Target, the bacterial flagellar protein FlgN: MNSHSKETYPQLLHKLQQQTKWYKTLLQLGEQETLALRNADNQQLQKISQDTHKAQTRIEQLDKQIKKLLNSYPDKNIVKRDQQISRLVKGIENLLTTLIKRNATNVRVVQDELKQLREELKHLAMVERISRGYQKLPSVDSKFLDCTS

Starting antibody Fv: VH: DVQLQESGPSLVKPSQTLSLTCSVTGDSDDDEFLSWIRKFPGNRLEYMGYVQFDVYTDYNPSLKSRISITRDTSKNQYYLDLNSVTTEDTATYYCANDDLEYWGQGTLVTVSA VL: DIVLTQSPATLSVTPGNSVSLSCRASQSVELFFHWYQQKSHESPRLLIKFTSTLESGIPSRFSGSGSGTDFTLSINSVETEDFGMYFCQQSFFDPSTFGGGTKLEIK

The two are predicted to dock like this:
């Protein structure tokens, strides 16, 4: 490696390792989101959303820095040729794949909760109609009063 | 620059929980990661784990059933709790940033009956 | 866990002479390898990161080399402030691990 590569290479490895940690954080946040969705914990969901946005921002910042470092290399295929960079990039790709699956799971949880809520609303609407129908029954006042004995 | 300072009791009884605080001061927008490391008598160093934000953690598997690392973002403080301590947990405890460039001064905790 | 074996355990040197400290990993850790100095009653101090990159503020008489499983910290013309403990660390595999240390002492 030339002298420029000696300075850039450790920075690139470090930033890829940092990005790996942030993707692991996103996975943990996704798991906490599944639980918070099932418990209808709105305060926790808001906190998770804020932390997720911060993590995504940090990942985007690292991605820009990584691209800048990679662009300084004369060999644009360094990602494929270098075993250490390739291993880290592959690890990040695997984490991203897992994160996509977690997000799909959380979408399904939301859909199931919405379905459950619609069934509860239908049940409440039926109970309300029965109650109004009972109130509209003809008067039966004198006979019911005799039963209070 | 970032400054780290550990605080907490210097003596803890066996079976109790060891609780330490790391206070972070200085200009650090990227202080979302904090690590704990301990040094045993005889100079053996052990990486204990880290916390990111206030909840994401990655612990040394040897400690995973007993350790908790947390953060209070409002005070910029981090906490280490180690449950069910024994005399083998006697060590100097350090907090440090993610890449271990900045370390606290260390605090010796002795676990003794 | 990755075991890091440092040798020698103790190294006695006369100031002005050069020394090399060795650390061997039980598996390849690529270049994710770091060196620390710890003097009495002080916290560890990062010297070398990623095998050969000198940390800001560290004297140029310190240098690192190696790859994979075998790593060396070199001190050219040891000075009196260099005496103390030296630790290696790997950060490629979780959990991160440290070597047992080499004590550098005056001969």
């Amino acid at each position: 490696m030339n002298s420029h590569s000696k300075e850039t290479y450790p920075q690139l490895l470090h930033k890829l390792q940092q990005q790996t940690k942030w993707y692991k954080t996103l996975l943990q946040l996704g798991e906490q989101e599944t639980l918070a969705l099932r418990n209808a914990d709105n305060q926790q969901l808001q906190k998770i959303s804020q932390d997720t946005h911060k993590a995504q921002t940090r990942i985007e910042q690292l991605d820009k820095q990584i691209k800048k470092l990679l662009n300084s290399y004369p060999d644009k295929n360094i990602v494929k040729r270098d075993q250490q960079i390739s291993r880290l990039v592959k690890g990040i790709e695997n984490l991203l794949t897992t994160l996509i699956k977690r997000n799909a799971t959380n979408v399904r949880v939301v859909q199931d909760e919405l379905k459950q809520l619609r069934e509860e609303l239908k049940h409440l609407a039926m109970v309300e109609r029965i109650s109004r129908g009972y109130q509209k029954l003809p008067s039966v006042d004198s006979k019911f009063l005799d039963c209070t004995s | 620059d970032v400054q780290l300072q550990e605080s907490g009791p210097s003596l803890v009884k066996p079976s109790q929980t060891l609780s330490l605080t790391c206070s972070v001061t200085g200009d650090s927008d990227d202080d979302e990661f904090l690590s704990w490391i301990r040094k045993f008598p005889g100079n053996r160093l052990e990486y204990m784990g880290y916390v990111q934000f206030d909840v994401y953690t990655d612990y040394n598997p040897s400690l995973k059933s007993r350790i908790s690392i947390t953060r209070d973002t409002s005070k910029n403080q981090y906490y280490l709790d180690l449950n069910s301590v024994t005399t083998e947990d006697t060590a100097t405890y350090y907090c440090a940033n993610d890449d271990l460039e900045y370390w606290g001064q260390g605090t010796l905790v002795t676990v003794s009956a | 866990d990755i075991v890091l074996t440092q040798s020698p355990a103790t190294l006695s040197v006369t100031p002005g002479n050069s020394v090399s400290l060795s650390c061997r990993a039980s598996q390849s850790v690529e270049l994710f390898f770091h060196w620390y100095q710890q003097k009495s009653h002080e916290s560890p101090r990062l010297l070398i990161k990623f095998t050969s990159t000198l940390e800001s503020g560290i004297p140029s008489r310190f240098s690192g080399s190696g790859s994979g499983t075998d790593f060396t910290l070199s001190i050219n013309s040891v000075e009196t402030e260099d005496f103390g403990m030296y630790f290696c660390q790997q950060s490629f595999f979780d959990p991160s691990t440290f070597g047992g240390g080499t004590k550098l002492e005056i001969k």

The site is largely helical. The heavy chain covers target residues Lys21 to Gln28 and reaches Asp51, while the light chain meets Tyr9 to Gln17, Gln84 and Arg87. Binder residues are labelled heavy or light, and unlabelled ones belong to the target. Numbering runs sequentially along each chain.

All structures here are computed models, and every binding outcome is a prediction drawn from them. Each mutant is built on, and compared with, the best design so far, called the parent.

## Mutant 1

Q: Alanine in place of heavy Asp54, glutamate in place of heavy Asp98: keep or toss? The first aspartate pairs with Lys47 but lies near Asp51; the second packs against Lys21 in a salt bridge.

A: Keep; predicted binding improves, making this the parent. Heavy Glu98 retains its bridge, while heavy Ala54 makes no lasting contact. Relief of repulsion from Asp51 may help, though neither mutation is tested alone.

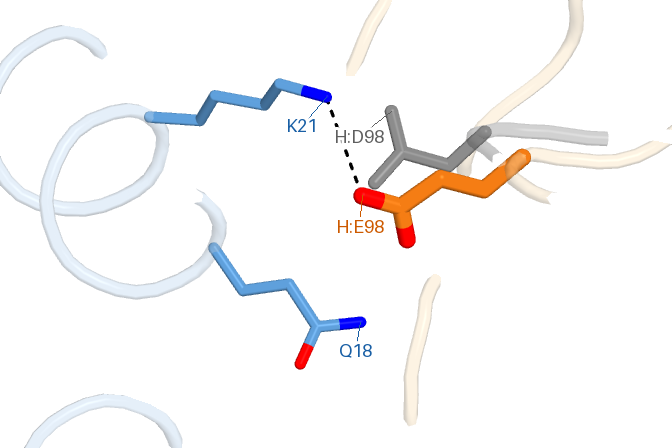
Glutamate (orange) in place of heavy Asp98 (gray), with target Gln18 and Lys21 (blue). Only one of the repeated predictions is pictured each time, with dashes for its possible hydrogen bonds; the text goes by what most predictions agree on, which may be fewer bonds.

## Mutant 2

Q: Heavy Phe53 rests against Trp22, Thr25, Asp51 and Lys54; light Ser91 grazes Gln17. What is the impact of arginine and glutamine, respectively, in their place?

A: Strongly negative, by prediction. The model cannot place the antibody reliably. A positive charge near Lys54, or crowding near Gln17, could be responsible.

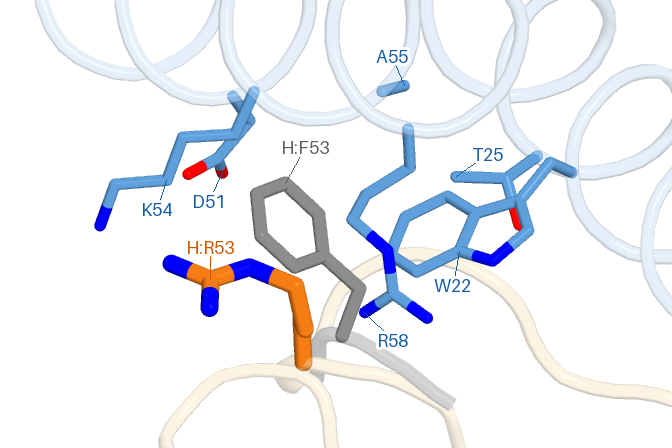
Arginine in place of heavy Phe53, near Trp22, Asp51 and Lys54.

## Mutant 3

Q: Now put only isoleucine in place of heavy Phe53, on that same patch around Trp22. Which binds more tightly, mutant or parent?

A: The mutant is predicted to, and becomes the parent. Isoleucine holds Trp22, Asp51 and Lys54 but releases Thr25. Heavy Glu32 gains a salt bridge to Lys54, and the heavy Val55 backbone hydrogen-bonds to Gln28. A smaller hydrophobic group may let these neighbours settle.

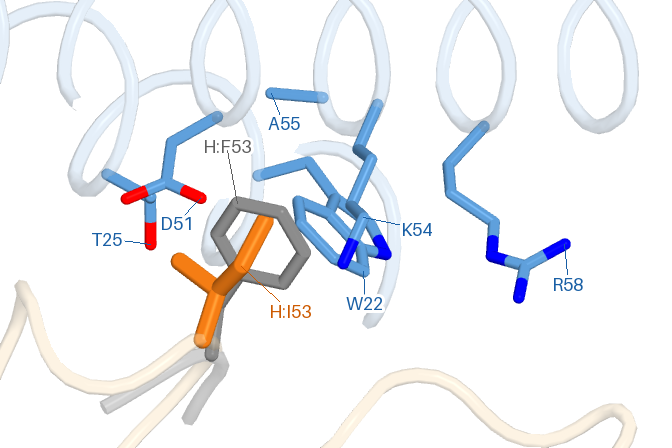
Isoleucine in place of heavy Phe53, near Trp22, Asp51 and Lys54.

## Mutant 4

Q: Glycine in place of heavy Val55, aspartate in place of light Phe92: keep or toss? The valine touches Thr25, Gln28 and Leu29; the phenylalanine touches Gln84.

A: Toss; predicted binding falls sharply, and no dependable complex emerges. Stripping nonpolar packing from both chains is a plausible cause.

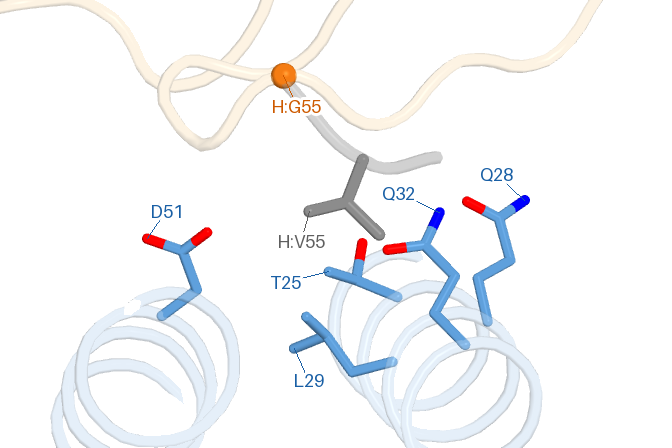
Glycine in place of heavy Val55, near Thr25, Gln28 and Leu29.

## Mutant 5

Q: Heavy Tyr56 lies across Lys24, Thr25 and Gln28. How would you describe the impact of valine in its place?

A: Negative, the model suggests. Valine meets Thr25 and Gln28 but misses Lys24, and heavy Val55 loses its hydrogen bond. The new side chain is probably too short.

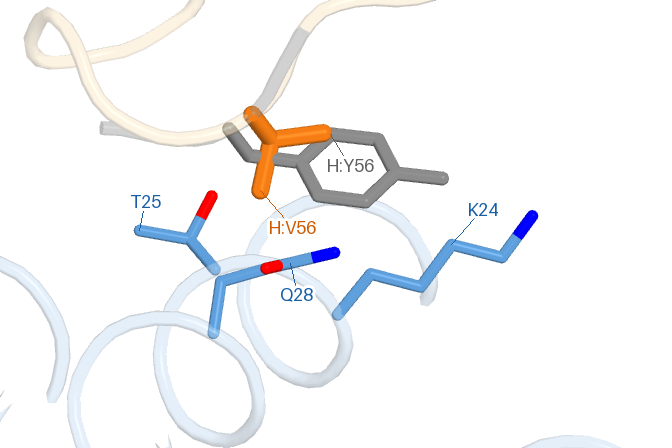
Valine in place of heavy Tyr56, near Lys24, Thr25 and Gln28.

## Mutant 6

Q: Take tyrosine in place of heavy Asp29, which brushes Arg58, and asparagine in place of light Leu31, which leans on Tyr9. Does mutant or parent bind more tightly?

A: The parent, by a wide predicted margin. The mutant's placement is uncertain, so lost leucine packing is only a guess at the cause.

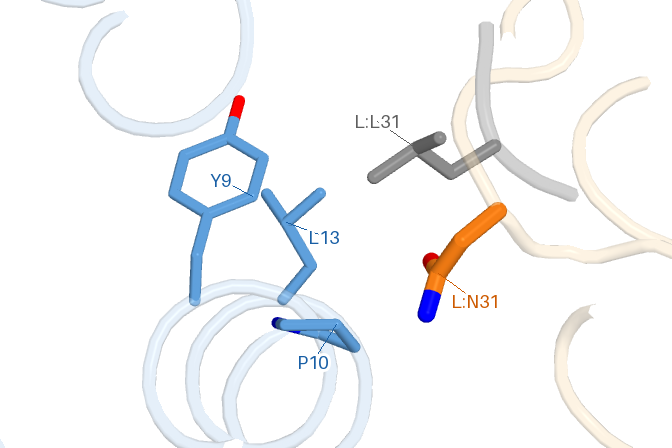
Asparagine in place of light Leu31, near Tyr9, Pro10 and Leu13.

## Mutant 7

Q: Glycine in place of heavy Val55, serine in place of heavy Tyr56: keep or toss? Together the originals cover Lys24, Thr25, Gln28 and Leu29.

A: Toss; modelled binding is much weaker. Glycine skims Gln28 and serine's backbone hydrogen-bonds to it, but the pair's packing disappears. New Trp22 contacts from heavy Glu32 and heavy Phe33 apparently cannot compensate.

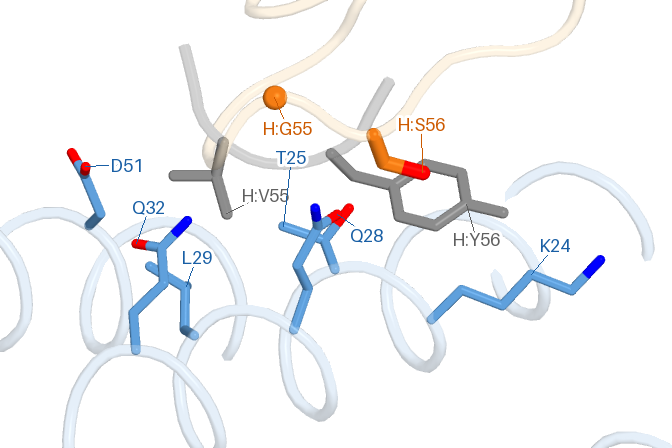
Glycine and serine in place of heavy Val55 and heavy Tyr56, near Lys24, Thr25 and Gln28.

## Mutant 8

Q: Heavy Asp99 hydrogen-bonds to His14, and light Phe92 sits against Gln84. What effect do valine and tyrosine, respectively, have in their place?

A: A large negative one, as computed. Valine touches His14 without the hydrogen bond, and tyrosine leaves Gln84, just reaching Arg87. Either loss could outweigh a new bond from heavy Glu98 to Gln18.

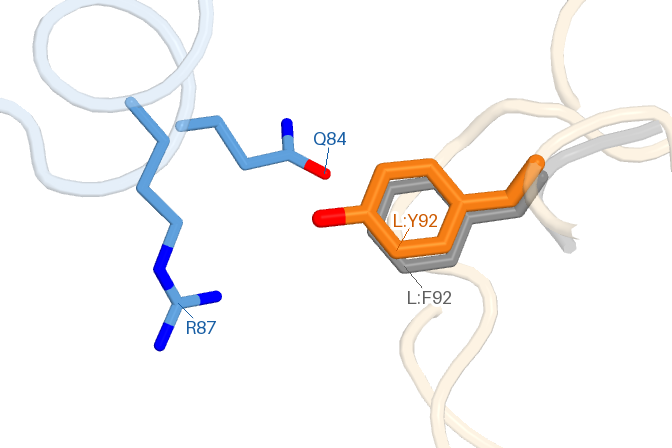
Tyrosine in place of light Phe92, near Gln84 and Arg87.

## Mutant 9

Q: Consider threonine in place of heavy Asp30, which has a backbone hydrogen bond with Arg58, and glycine in place of heavy Val55, beside Thr25, Gln28 and Leu29. Which binds better, mutant or parent?

A: The parent is predicted to be far better. The mutant finds no convincing fit. Every mutant with this glycine fares badly, implicating the missing valine, although a second mutation always accompanies it.

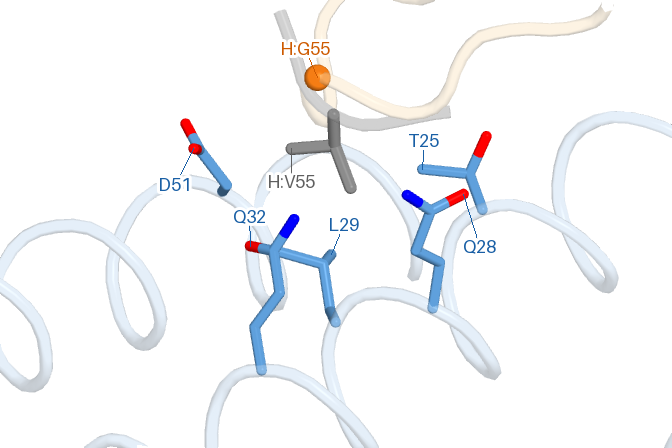
Glycine in place of heavy Val55, overlaid on the parent's pose, near Thr25, Gln28 and Leu29.

## Mutant 10

Q: Serine in place of light Phe50, threonine in place of light Phe92: keep or toss? The first ring covers Pro10 and His14, the second Gln84.

A: Toss; expected binding worsens. Serine hardly reaches Pro10, and threonine has no stable partner. Small polar groups seem unable to replace the rings' broad surfaces.

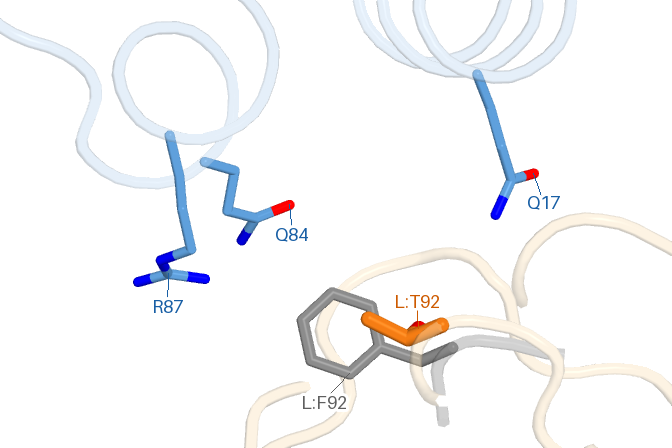
Threonine in place of light Phe92, near Gln17, Gln84 and Arg87.

## Mutant 11

Q: Heavy Gln52 touches Lys21 and Trp22 and hydrogen-bonds to Thr25; heavy Tyr56 spans Lys24, Thr25 and Gln28. How does binding respond to aspartate and valine, respectively, in their place?

A: Very poorly, in the prediction, with no trustworthy arrangement. The valine alone costs less, so aspartate probably adds harm, perhaps by putting a short, charged group beside Trp22.

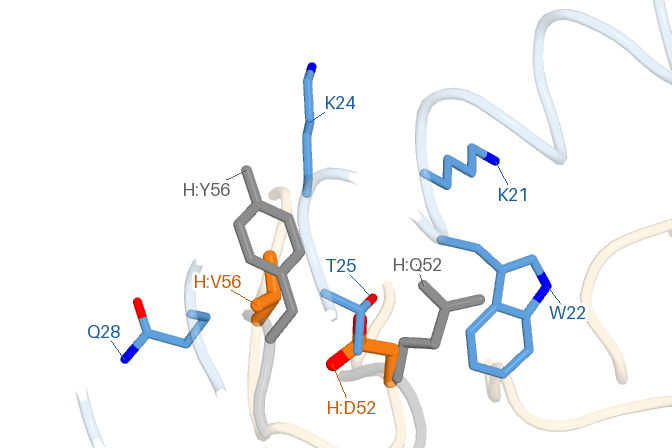
Aspartate and valine in place of heavy Gln52 and heavy Tyr56, near Trp22, Lys24 and Thr25.

## Mutant 12

Q: Compare histidine in place of heavy Tyr56 with the parent, whose ring meets Lys24, Thr25 and Gln28. Which binds more tightly?

A: Neither; their predictions look about equal, so the parent stays. Histidine keeps those contacts and hydrogen-bonds to Gln28, while heavy Val55 loses its own bond there. A flat ring reaching Lys24 may be what matters.

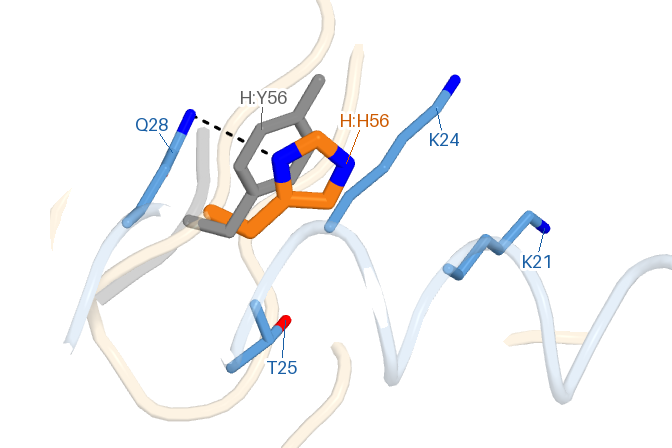
Histidine in place of heavy Tyr56, near Lys24, Thr25 and Gln28.

## Mutant 13

Q: Glutamine in place of light Phe50, aspartate in place of light Ser91: keep or toss? The ring lies on Pro10 and His14; the serine just meets Gln17.

A: Toss; computed binding drops steeply, leaving no reliable contacts to read. Lost ring packing or a partly buried charge might explain it.

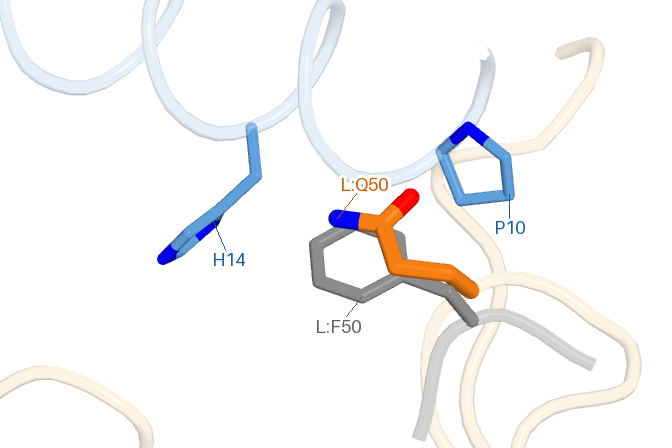
Glutamine in place of light Phe50, near Pro10 and His14.

## Mutant 14

Q: Heavy Tyr50 grazes Lys21, and heavy Asp99 hydrogen-bonds to His14. What is the impact of asparagine and serine, respectively, in their place?

A: Negative, the model predicts. Neither newcomer holds the target steadily. Heavy Glu98 picks up a bond to His14, which seemingly falls short of repaying the losses.

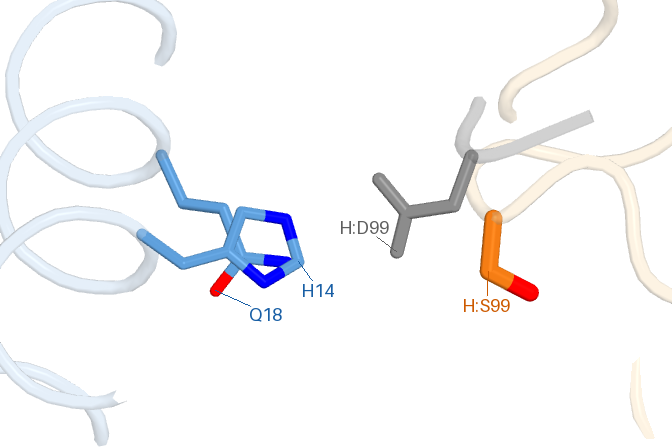
Serine in place of heavy Asp99, near His14 and Gln18.

## Mutant 15

Q: Put asparagine in place of light Glu30, which hydrogen-bonds to Gln84, and leucine in place of light Phe32, which touches Leu13 and Gln17. Is mutant or parent the tighter binder?

A: The mutant, by a large predicted margin, so it becomes the parent. Asparagine meets Leu13, and leucine nestles among Pro10, Leu13 and His14. Heavy Gln52 gains a hydrogen bond to the Lys21 backbone, and heavy Glu98 one to Gln18. The pair may seat both chains better along the helix; their separate shares are unknown.

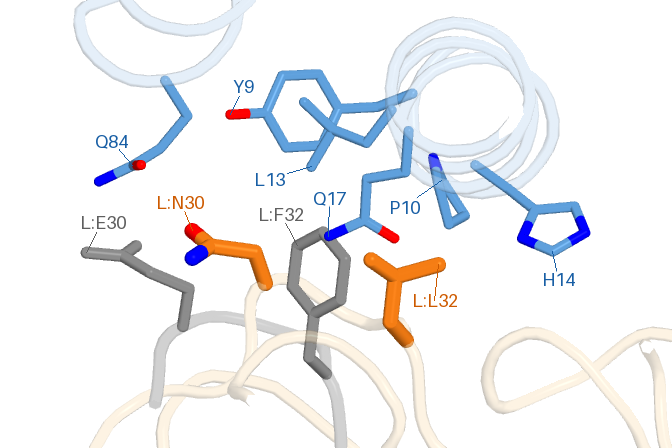
Asparagine and leucine in place of light Glu30 and light Phe32, near Pro10, Leu13, His14 and Gln84.

## Mutant 16

Q: Lysine in place of heavy Ile53, tyrosine in place of light Ser91: keep or toss? The isoleucine contacts Trp22, Asp51 and Lys54; the serine skims Gln17.

A: Toss; predicted binding is far worse. Lysine pairs with Asp51 but sits near the like-charged Lys54, which loses its bridge to heavy Glu32. Tyrosine reaches His14 and Lys21, while heavy Gln52 loses its Lys21 bond. Repulsion, crowding or both may outweigh the added contacts.

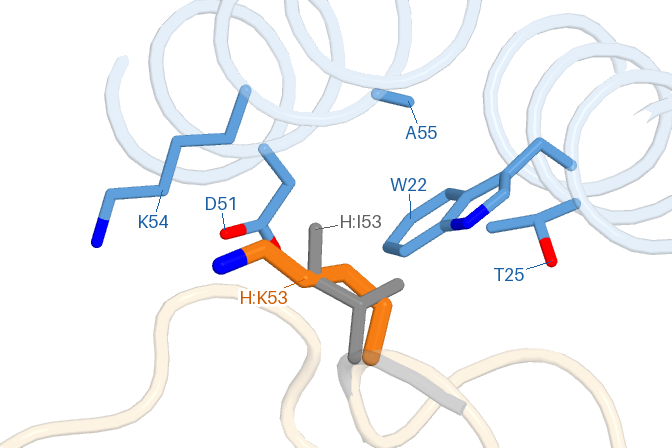
Lysine in place of heavy Ile53, near Trp22, Asp51 and Lys54.

## What FlgN wants

The best design overall is mutant 15: VH: DVQLQESGPSLVKPSQTLSLTCSVTGDSDDDEFLSWIRKFPGNRLEYMGYVQIAVYTDYNPSLKSRISITRDTSKNQYYLDLNSVTTEDTATYYCANEDLEYWGQGTLVTVSA VL: DIVLTQSPATLSVTPGNSVSLSCRASQSVNLLFHWYQQKSHESPRLLIKFTSTLESGIPSRFSGSGSGTDFTLSINSVETEDFGMYFCQQSFFDPSTFGGGTKLEIK

It carries heavy Ile53, heavy Ala54, heavy Glu98, light Asn30 and light Leu32, and is predicted to bind far better than the start, with a confidently modelled interface.

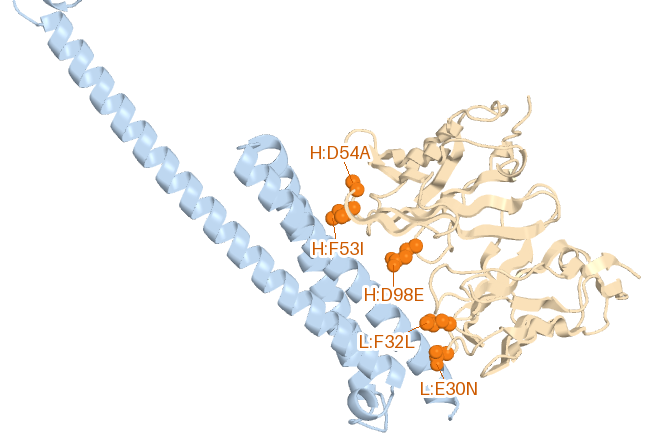
The final complex, with target pale blue, binder pale orange and changed side chains as orange spheres.

The predictions favor two packing patches. In the heavy chain, they prefer isoleucine at 53 against Trp22, valine at 55 against Thr25 and Leu29, and a ring at 56 reaching Lys24. In the light chain, they prefer leucines at 31 and 32 and phenylalanines at 50 and 92, covering Pro10, Leu13, His14 and Gln84, with asparagine at 30 alongside.

Polar partners complete the favored interface: heavy Gln52 for Thr25, heavy Glu98 for Lys21 and Gln18, heavy Asp99 for His14, and acidic heavy residues 30 to 32 for Lys54 and Arg58.

The predictions discourage valine at heavy 56. On evidence from paired mutations only, they also discourage positive charge at heavy 53, aspartate at heavy 52, glycine at heavy 55, larger residues at light 91, and polar replacements for light Leu31, light Phe50 or light Phe92.